A histidine flanked by a proline and a cysteine marked this site on the target, a bacterial tautomerase family protein. Beside it ran a helix carrying both acidic and hydrophobic side chains.

Target sequence: MPTAAIEIRRKYSREEETALIDAVQAAMIAALKVPHCTTMIRLFVHEPHRFVGPPDKGDQYTLVSIDCFIGRSVETKRALYQAIVQNLGLCGVPADHIKVVMREAPRENWAIRGGIPASDVALEYDVNI

Starting nanobody: EVQLVESGGRLVRTGGSLRLSCAASGDTFSIFAMGWFRQAPGKEREVVAEILWTGDYTWHADFVKGRFTISRDNAKNTVYLQMNSLKPEDTAVYYCAAFPRAGYYGGEPHWGQGTQVTVSS

Backbone model:
Amino acid sequence: MPTAAIEIRRKYSREEETALIDAVQAAMIAALKVPHCTTMIRLFVHEPHRFVGPPDKGDQYTLVSIDCFIGRSVETKRALYQAIVQNLGLCGVPADHIKVVMREAPRENWAIRGGIPASDVALEYDVNI
Amino acid sequence: EVQLVESGGRLVRTGGSLRLSCAASGDTFSIFAMGWFRQAPGKEREVVAEILWTGDYTWHADFVKGRFTISRDNAKNTVYLQMNSLKPEDTAVYYCAAFPRAGYYGGEPHWGQGTQVTVSS
Repeated sequence: MPTAAIEIRRKYSREEETALIDAVQAAMIAALKVPHCTTMIRLFVHEPHRFVGPPDKGDQYTLVSIDCFIGRSVETKRALYQAIVQNLGLCGVPADHIKVVMREAPRENWAIRGGIPASDVALEYDVNI
Repeated sequence: EVQLVESGGRLVRTGGSLRLSCAASGDTFSIFAMGWFRQAPGKEREVVAEILWTGDYTWHADFVKGRFTISRDNAKNTVYLQMNSLKPEDTAVYYCAAFPRAGYYGGEPHWGQGTQVTVSS
């Protein structure tokens, strides 16, 4: 169930956008130990005036917002953040231009399968890692 | 377009072993994450195992950990599911699925027709 939003202010080619999405998705799968089919990645391209980054960062500034269930350890979160930064780095995004924000919610705050709380559904993967 | 053909499903006894194969034809195999799913009568389809496009990462559902192993051979455009210590609960139609990388096929998965696995007492 983990989801991510990638927010950028620089125009990339279709191939470059695909690489950014793949980079974040692969990091989530590897660090969170979830199946590919349960992840969702969204890419948002902003006009520069609508995405104001820190004054000392350029047009490659990138925000990655992750929503997931409560239960992952600090070690898992650290591994996730590092994997995101490393994978985006291979796409040419400088490490100091990447901010990752994680938002955690209890399973009952998620609705899936047509409106069923995720707390009522058996998961195929372990959240408490 | 990619086409997926599963094979290897059959009747086996409890405790037995079985290997499923899924041959892919058409487009470039290396752009797909591959998965095995199963559906028992009256149940929703569920993910069994996945393997990323490079083969470097695999994932297995808790209900099959230690018993089933997914693998891929990119030279043969084939993904496998090795099934050991089979239980009657493993009886289902098993489907191969291909999940393209972002930017390919609009991200839509491709499914095989399925292969029946039946585990008897």

Nothing was measured in a lab: the structures were predicted, and each effect was judged from the modelled interface. Numbering is sequential along each chain, with no antibody scheme.

At the start, the binder's Ala33, Glu50 and Phe99 surrounded that histidine, target His36. In CDR2, Leu52 and Tyr57 lay against target Ile29, while in CDR3, Arg101 formed a salt bridge with target Asp22. Each design was built on the best one so far, called the template.

The binder bearing Glu108Lys was predicted to stick to the target about as well as the template. This CDR3 glutamate had no consistent target contact, and the lysine variant could not be placed reliably, so the charge reversal had no structural readout. The template stayed as it was.

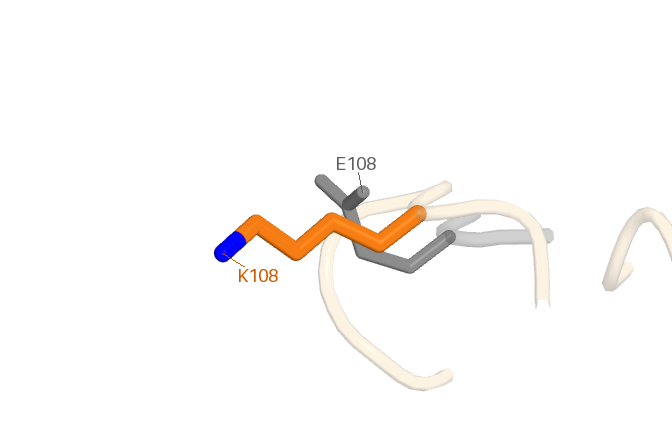
Glu108Lys is shown with the old side chain gray and the new one orange; target residues, blue in the close-ups, were too distant to draw. In every panel, a dashed line is a polar contact in that particular model; a bond that most other predictions lack is treated as absent in the text.

The Tyr57Ile variant's computed affinity stayed roughly level with the template's. Tyrosine had hydrogen-bonded to the backbone of target Ile29 and rested against Ile29 and Ala30. Isoleucine, which has no hydroxyl, leaned on target Ala26 instead, perhaps offsetting the loss. Tyr57 was retained.

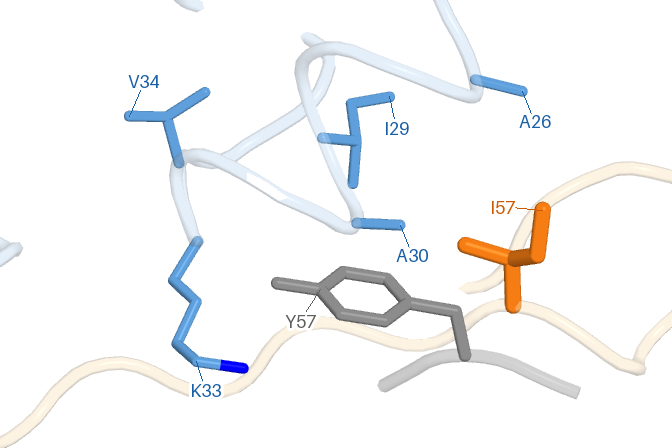
Tyr57Ile is shown with target Ala26, Ile29, Ala30, Lys33 and Val34.

For Gly103Ala, the model indicated impaired binding. The backbone of this CDR3 glycine had hydrogen-bonded to target Arg14, and the alanine variant had no dependable pose. Glycine allows backbone angles and close approaches that other residues disfavor, so even a methyl group may have disturbed the loop.

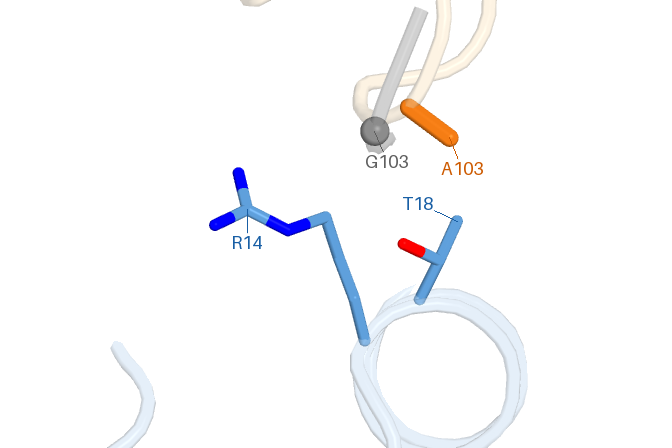
Gly103Ala is shown with target Arg14 and Thr18.

Next came Ala33Val + Phe99Tyr, and predicted affinity improved. Both positions, in CDR1 and CDR3 respectively, still touched target His36, although position 99 let go of target Cys37. Binder Glu50 gained a hydrogen bond to His36 and Arg101 a salt bridge to target Glu15, while framework Val47 left target Pro35, Cys37 and Glu124. The larger side chains may have enclosed the histidine more snugly, but this design could not apportion the credit. Both entered the template.

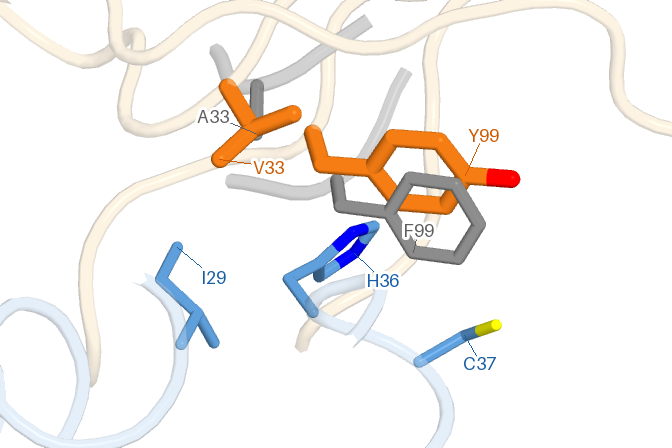
Ala33Val + Phe99Tyr is shown with target Ile29, His36 and Cys37.

With Arg101Lys, modelled binding held steady. Arginine had formed salt bridges with target Glu15 and Asp22 and lain against Thr18 and Asp22. Lysine kept only the packing against Asp22, and binder Ala102 lost its backbone hydrogen bond to Thr18. The contacts did not explain why those losses cost so little. Arg101 stayed.

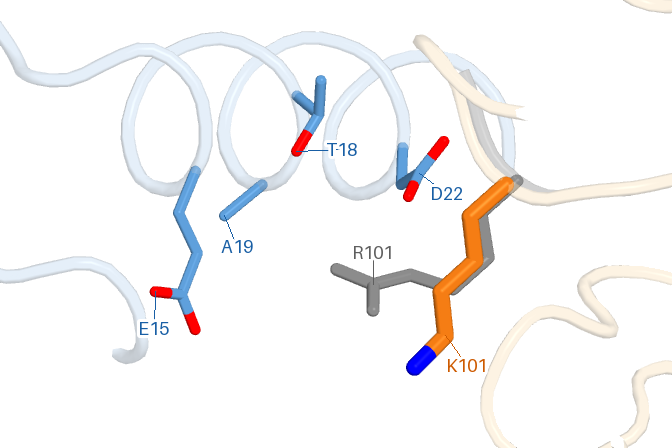
Arg101Lys is shown with target Glu15, Thr18, Ala19 and Asp22.

When Glu108Lys was included again, now alongside Val33 and Tyr99, the binder was expected to outbind the template. Neither residue at position 108 made a lasting target contact. Longer-range electrostatics or loop shape might have mattered in this background and not in the earlier one, though that was only a guess. Lys108 was carried forward.

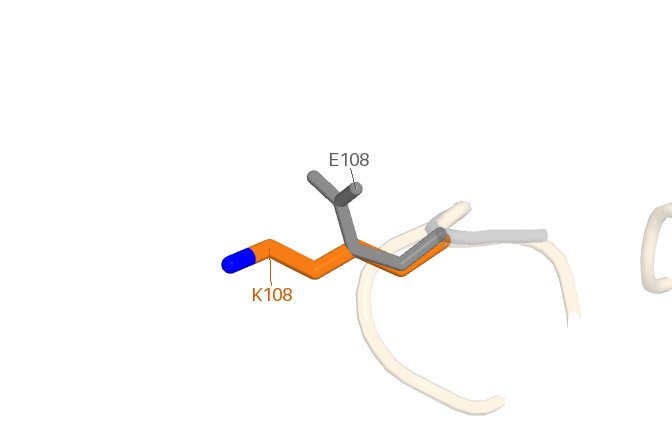
Glu108Lys is shown with no target residue near enough to draw.

The binder bearing the reversion Val33Ala was predicted to stick far worse than the template. Valine had sat against target His36, and with alanine no reliable pose emerged. This isolated Val33 as important in the current background, plausibly because its branched side chain filled space that a methyl group could not.

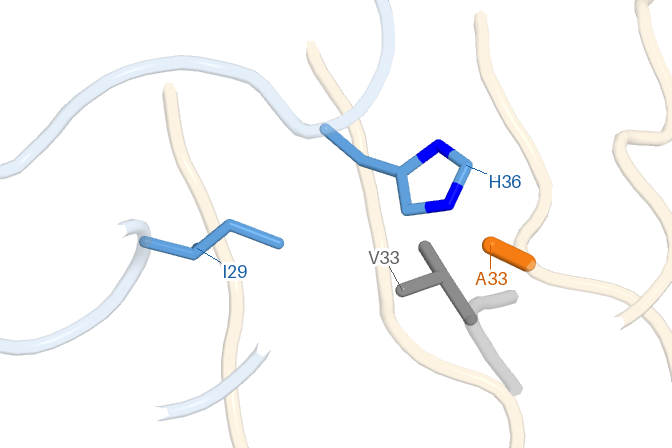
Val33Ala is shown with target Ile29 and His36.

The Arg101Ser + Tyr104Phe variant's computed affinity sank below the template's. Serine hydrogen-bonded to target Asp22 but gave up arginine's salt bridge there and its packing against Thr18 and Asp22. Further along CDR3, Tyr104 had grazed target Thr18, whereas phenylalanine made no consistent contact. Losing a positive charge beside an acidic patch was a reasonable suspect, but the missing tyrosine hydroxyl could also have contributed.

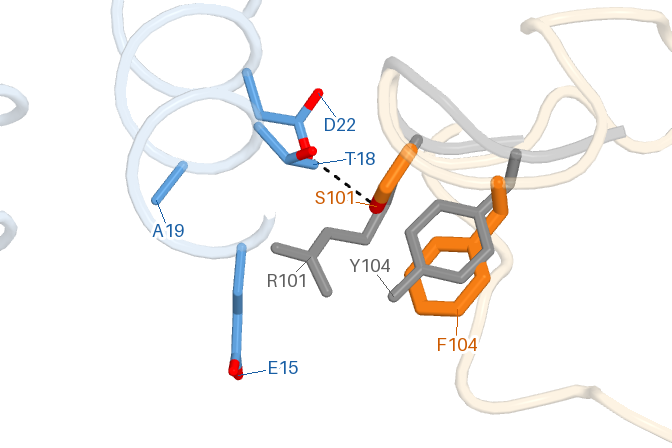
Arg101Ser + Tyr104Phe is shown with target Glu15, Thr18, Ala19 and Asp22.

For Val33Trp, the model indicated severely impaired binding. Valine's contact with target His36 gave way to a complex too uncertain to interpret. Taken with the alanine result, this suggested a space of limited size, underfilled by a methyl group and overcrowded by an indole.

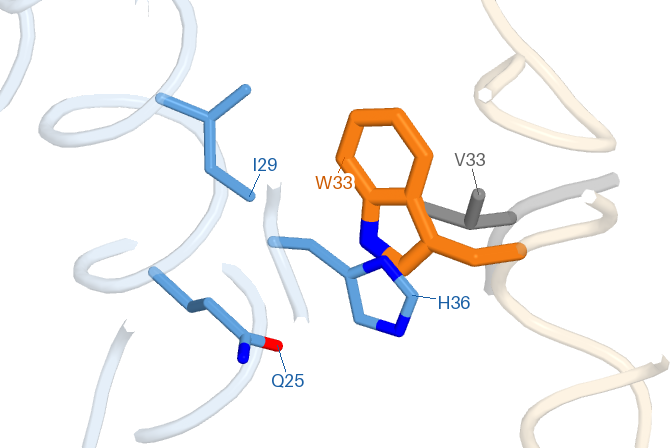
Val33Trp is shown with target Gln25, Ile29 and His36.

Tyr57Met + Tyr99Trp followed, and predicted affinity worsened sharply. In the template, Tyr57 hydrogen-bonded to the backbone of target Ile29 and Val34 and lay against Ile29, Ala30 and Lys33, while Tyr99 touched target His36. The variant could not be positioned with confidence. Methionine lacks the hydroxyl and tryptophan may have crowded the histidine, so either or both could have been responsible.

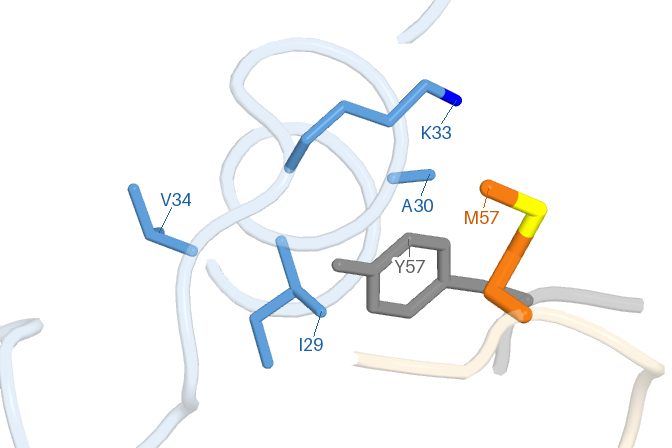
Tyr57Met is shown with target Ile29, Ala30, Lys33 and Val34.

With Phe32Met + Gly103Arg, modelled binding weakened greatly. The ring of Phe32 in CDR1 had covered target Asp22, Gln25 and Ala26, and Gly103 had just brushed target Arg14. No trustworthy pose remained to show whether losing the ring or enlarging the glycine mattered more.

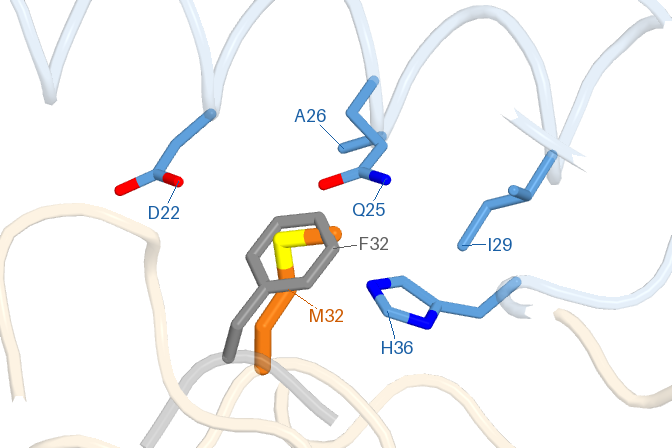
Phe32Met is shown with target Asp22, Gln25, Ala26, Ile29 and His36.

When Gly103Arg was included alone, the binder was expected to fall far short of the template. Glycine's light touch on target Arg14 again gave way to an uncertain pose, so this substitution was damaging by itself. Since alanine had also hurt, limited room or backbone strain seemed likely, perhaps compounded here by repulsion from Arg14.

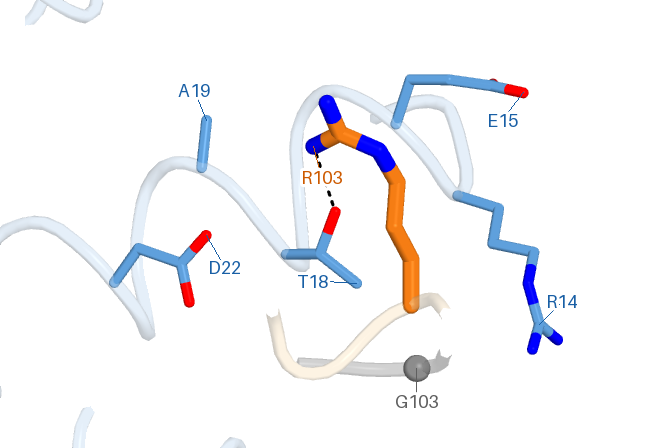
Gly103Arg is shown with target Arg14, Glu15, Thr18, Ala19 and Asp22.

The binder bearing Leu52Phe + Tyr99Ser was predicted to stick less well than the template. Phenylalanine kept leucine's contact with target Ala26 and added Ile29, but serine scarcely reached target His36. Framework Phe37, Glu44 and Val47 picked up target Cys37, Arg113 and Pro35 respectively, while binder Tyr57 lost target Lys33 and Val34, and Arg101 lost target Thr18. Removing the ring beside the histidine may have let the binder shift, although neither substitution was tested alone.

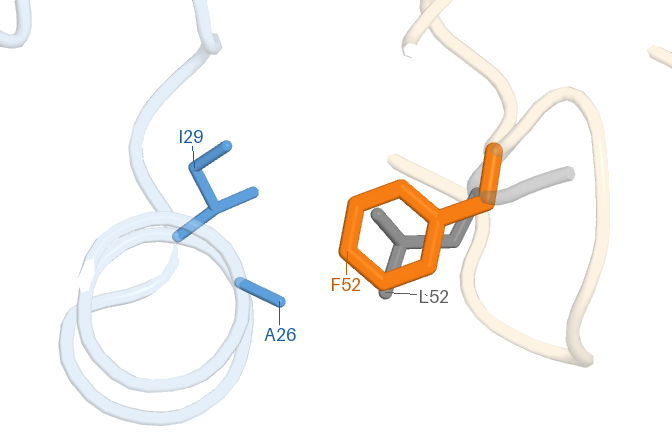
Leu52Phe is shown with target Ala26 and Ile29.

The Phe29Asp variant's computed affinity rose above the template's. Neither side chain at this CDR1 position touched the target consistently, so the contacts left the gain unexplained. An indirect effect on the loop carrying Phe32 and Val33 was one possibility. Asp29 joined the template.

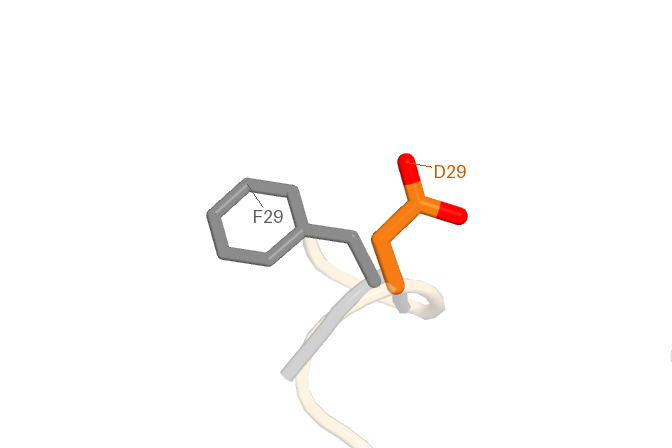
Phe29Asp is shown with no target residue near enough to draw.

For Thr28Ile, the model indicated essentially unaltered binding. This CDR1 position made no lasting target contact with either residue, so the extra hydrophobic surface presumably had nothing to bury itself against. Thr28 remained.

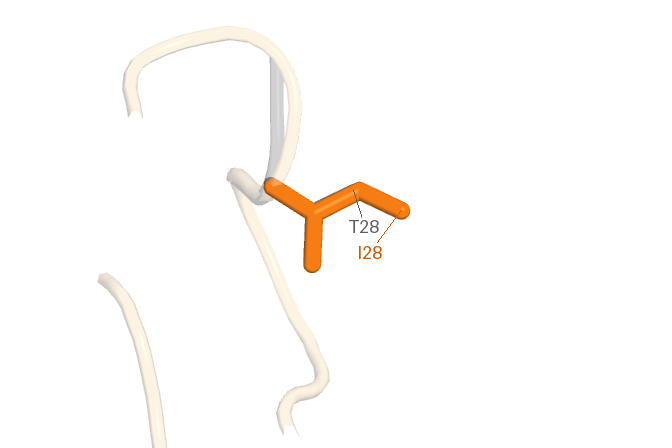
Thr28Ile is shown with no target residue within drawing distance.

Then came Phe32Leu, and predicted affinity dropped steeply. Phenylalanine had spanned target Asp22, Gln25 and Ala26, whereas the leucine variant found no convincing pose. Hydrophobicity alone was apparently insufficient, and a broad, flat ring may have suited this face of the helix better than a branched chain.

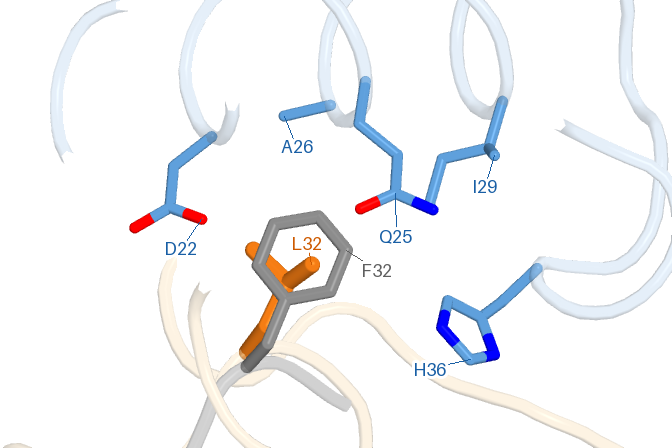
Phe32Leu is shown with target Asp22, Gln25, Ala26, Ile29 and His36.

With Phe32Arg + Ala102Gln included, the binder was expected to underperform the template by a wide margin. Phe32 had covered the target helix, while Ala102 in CDR3 had nestled against target Thr18 and Ile21, its backbone hydrogen-bonding to Thr18 and Asp22. The variant could not be placed reliably. Arginine might in principle have paired with Asp22, but losing the ring, crowding position 102, or both may have outweighed any such benefit.

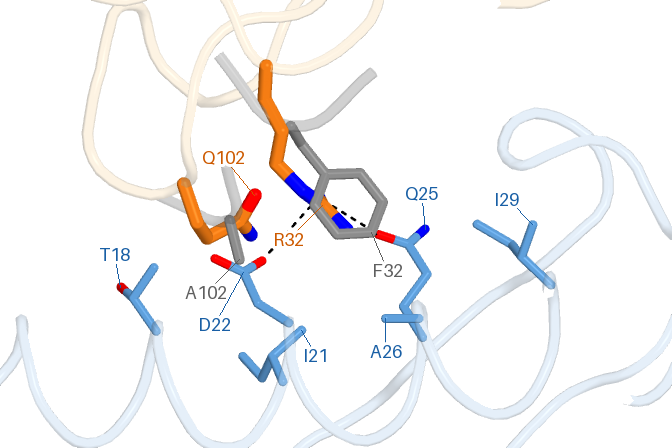
Phe32Arg + Ala102Gln is shown with target Thr18, Ile21, Asp22, Gln25, Ala26 and Ile29.

The best design overall carried Phe29Asp + Ala33Val + Phe99Tyr + Glu108Lys. It was predicted to bind far better than the starting nanobody, with moderate confidence in its modelled interface.

Final sequence: EVQLVESGGRLVRTGGSLRLSCAASGDTDSIFVMGWFRQAPGKEREVVAEILWTGDYTWHADFVKGRFTISRDNAKNTVYLQMNSLKPEDTAVYYCAAYPRAGYYGGKPHWGQGTQVTVSS

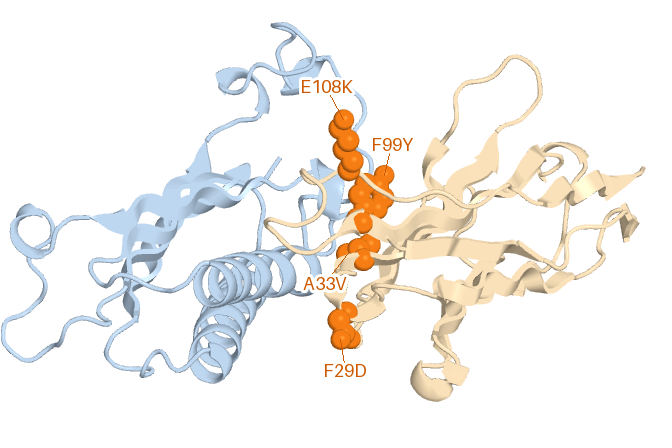
The whole final complex is shown with the target pale blue, the binder pale orange and the side chains that differ from the start as orange spheres.

The predictions favored a binder that enclosed target His36 with a mid-sized valine at 33, a tyrosine ring at 99 and a hydrogen-bonding glutamate at 50. Along the target helix, they favored an aromatic Phe32 and a compact Ala102 and Gly103, with Arg101 facing target Glu15 and Asp22, although lysine was tolerated there. Binder Leu52, Tyr57 and Trp59 covered the stretch from target Ala26 to Pro35, and Tyr104 hydrogen-bonded to target Glu15. The case for binder positions 50 and 59 rested on contacts alone, and 52, 99, 102 and 104 were only ever changed in pairs.

Away from the contacts, the predictions also favored Asp29 and, once Val33 and Tyr99 were present, Lys108. The substitutions they argued against most clearly were shrinking or greatly enlarging Val33, trading the Phe32 ring for leucine, and adding a side chain at Gly103.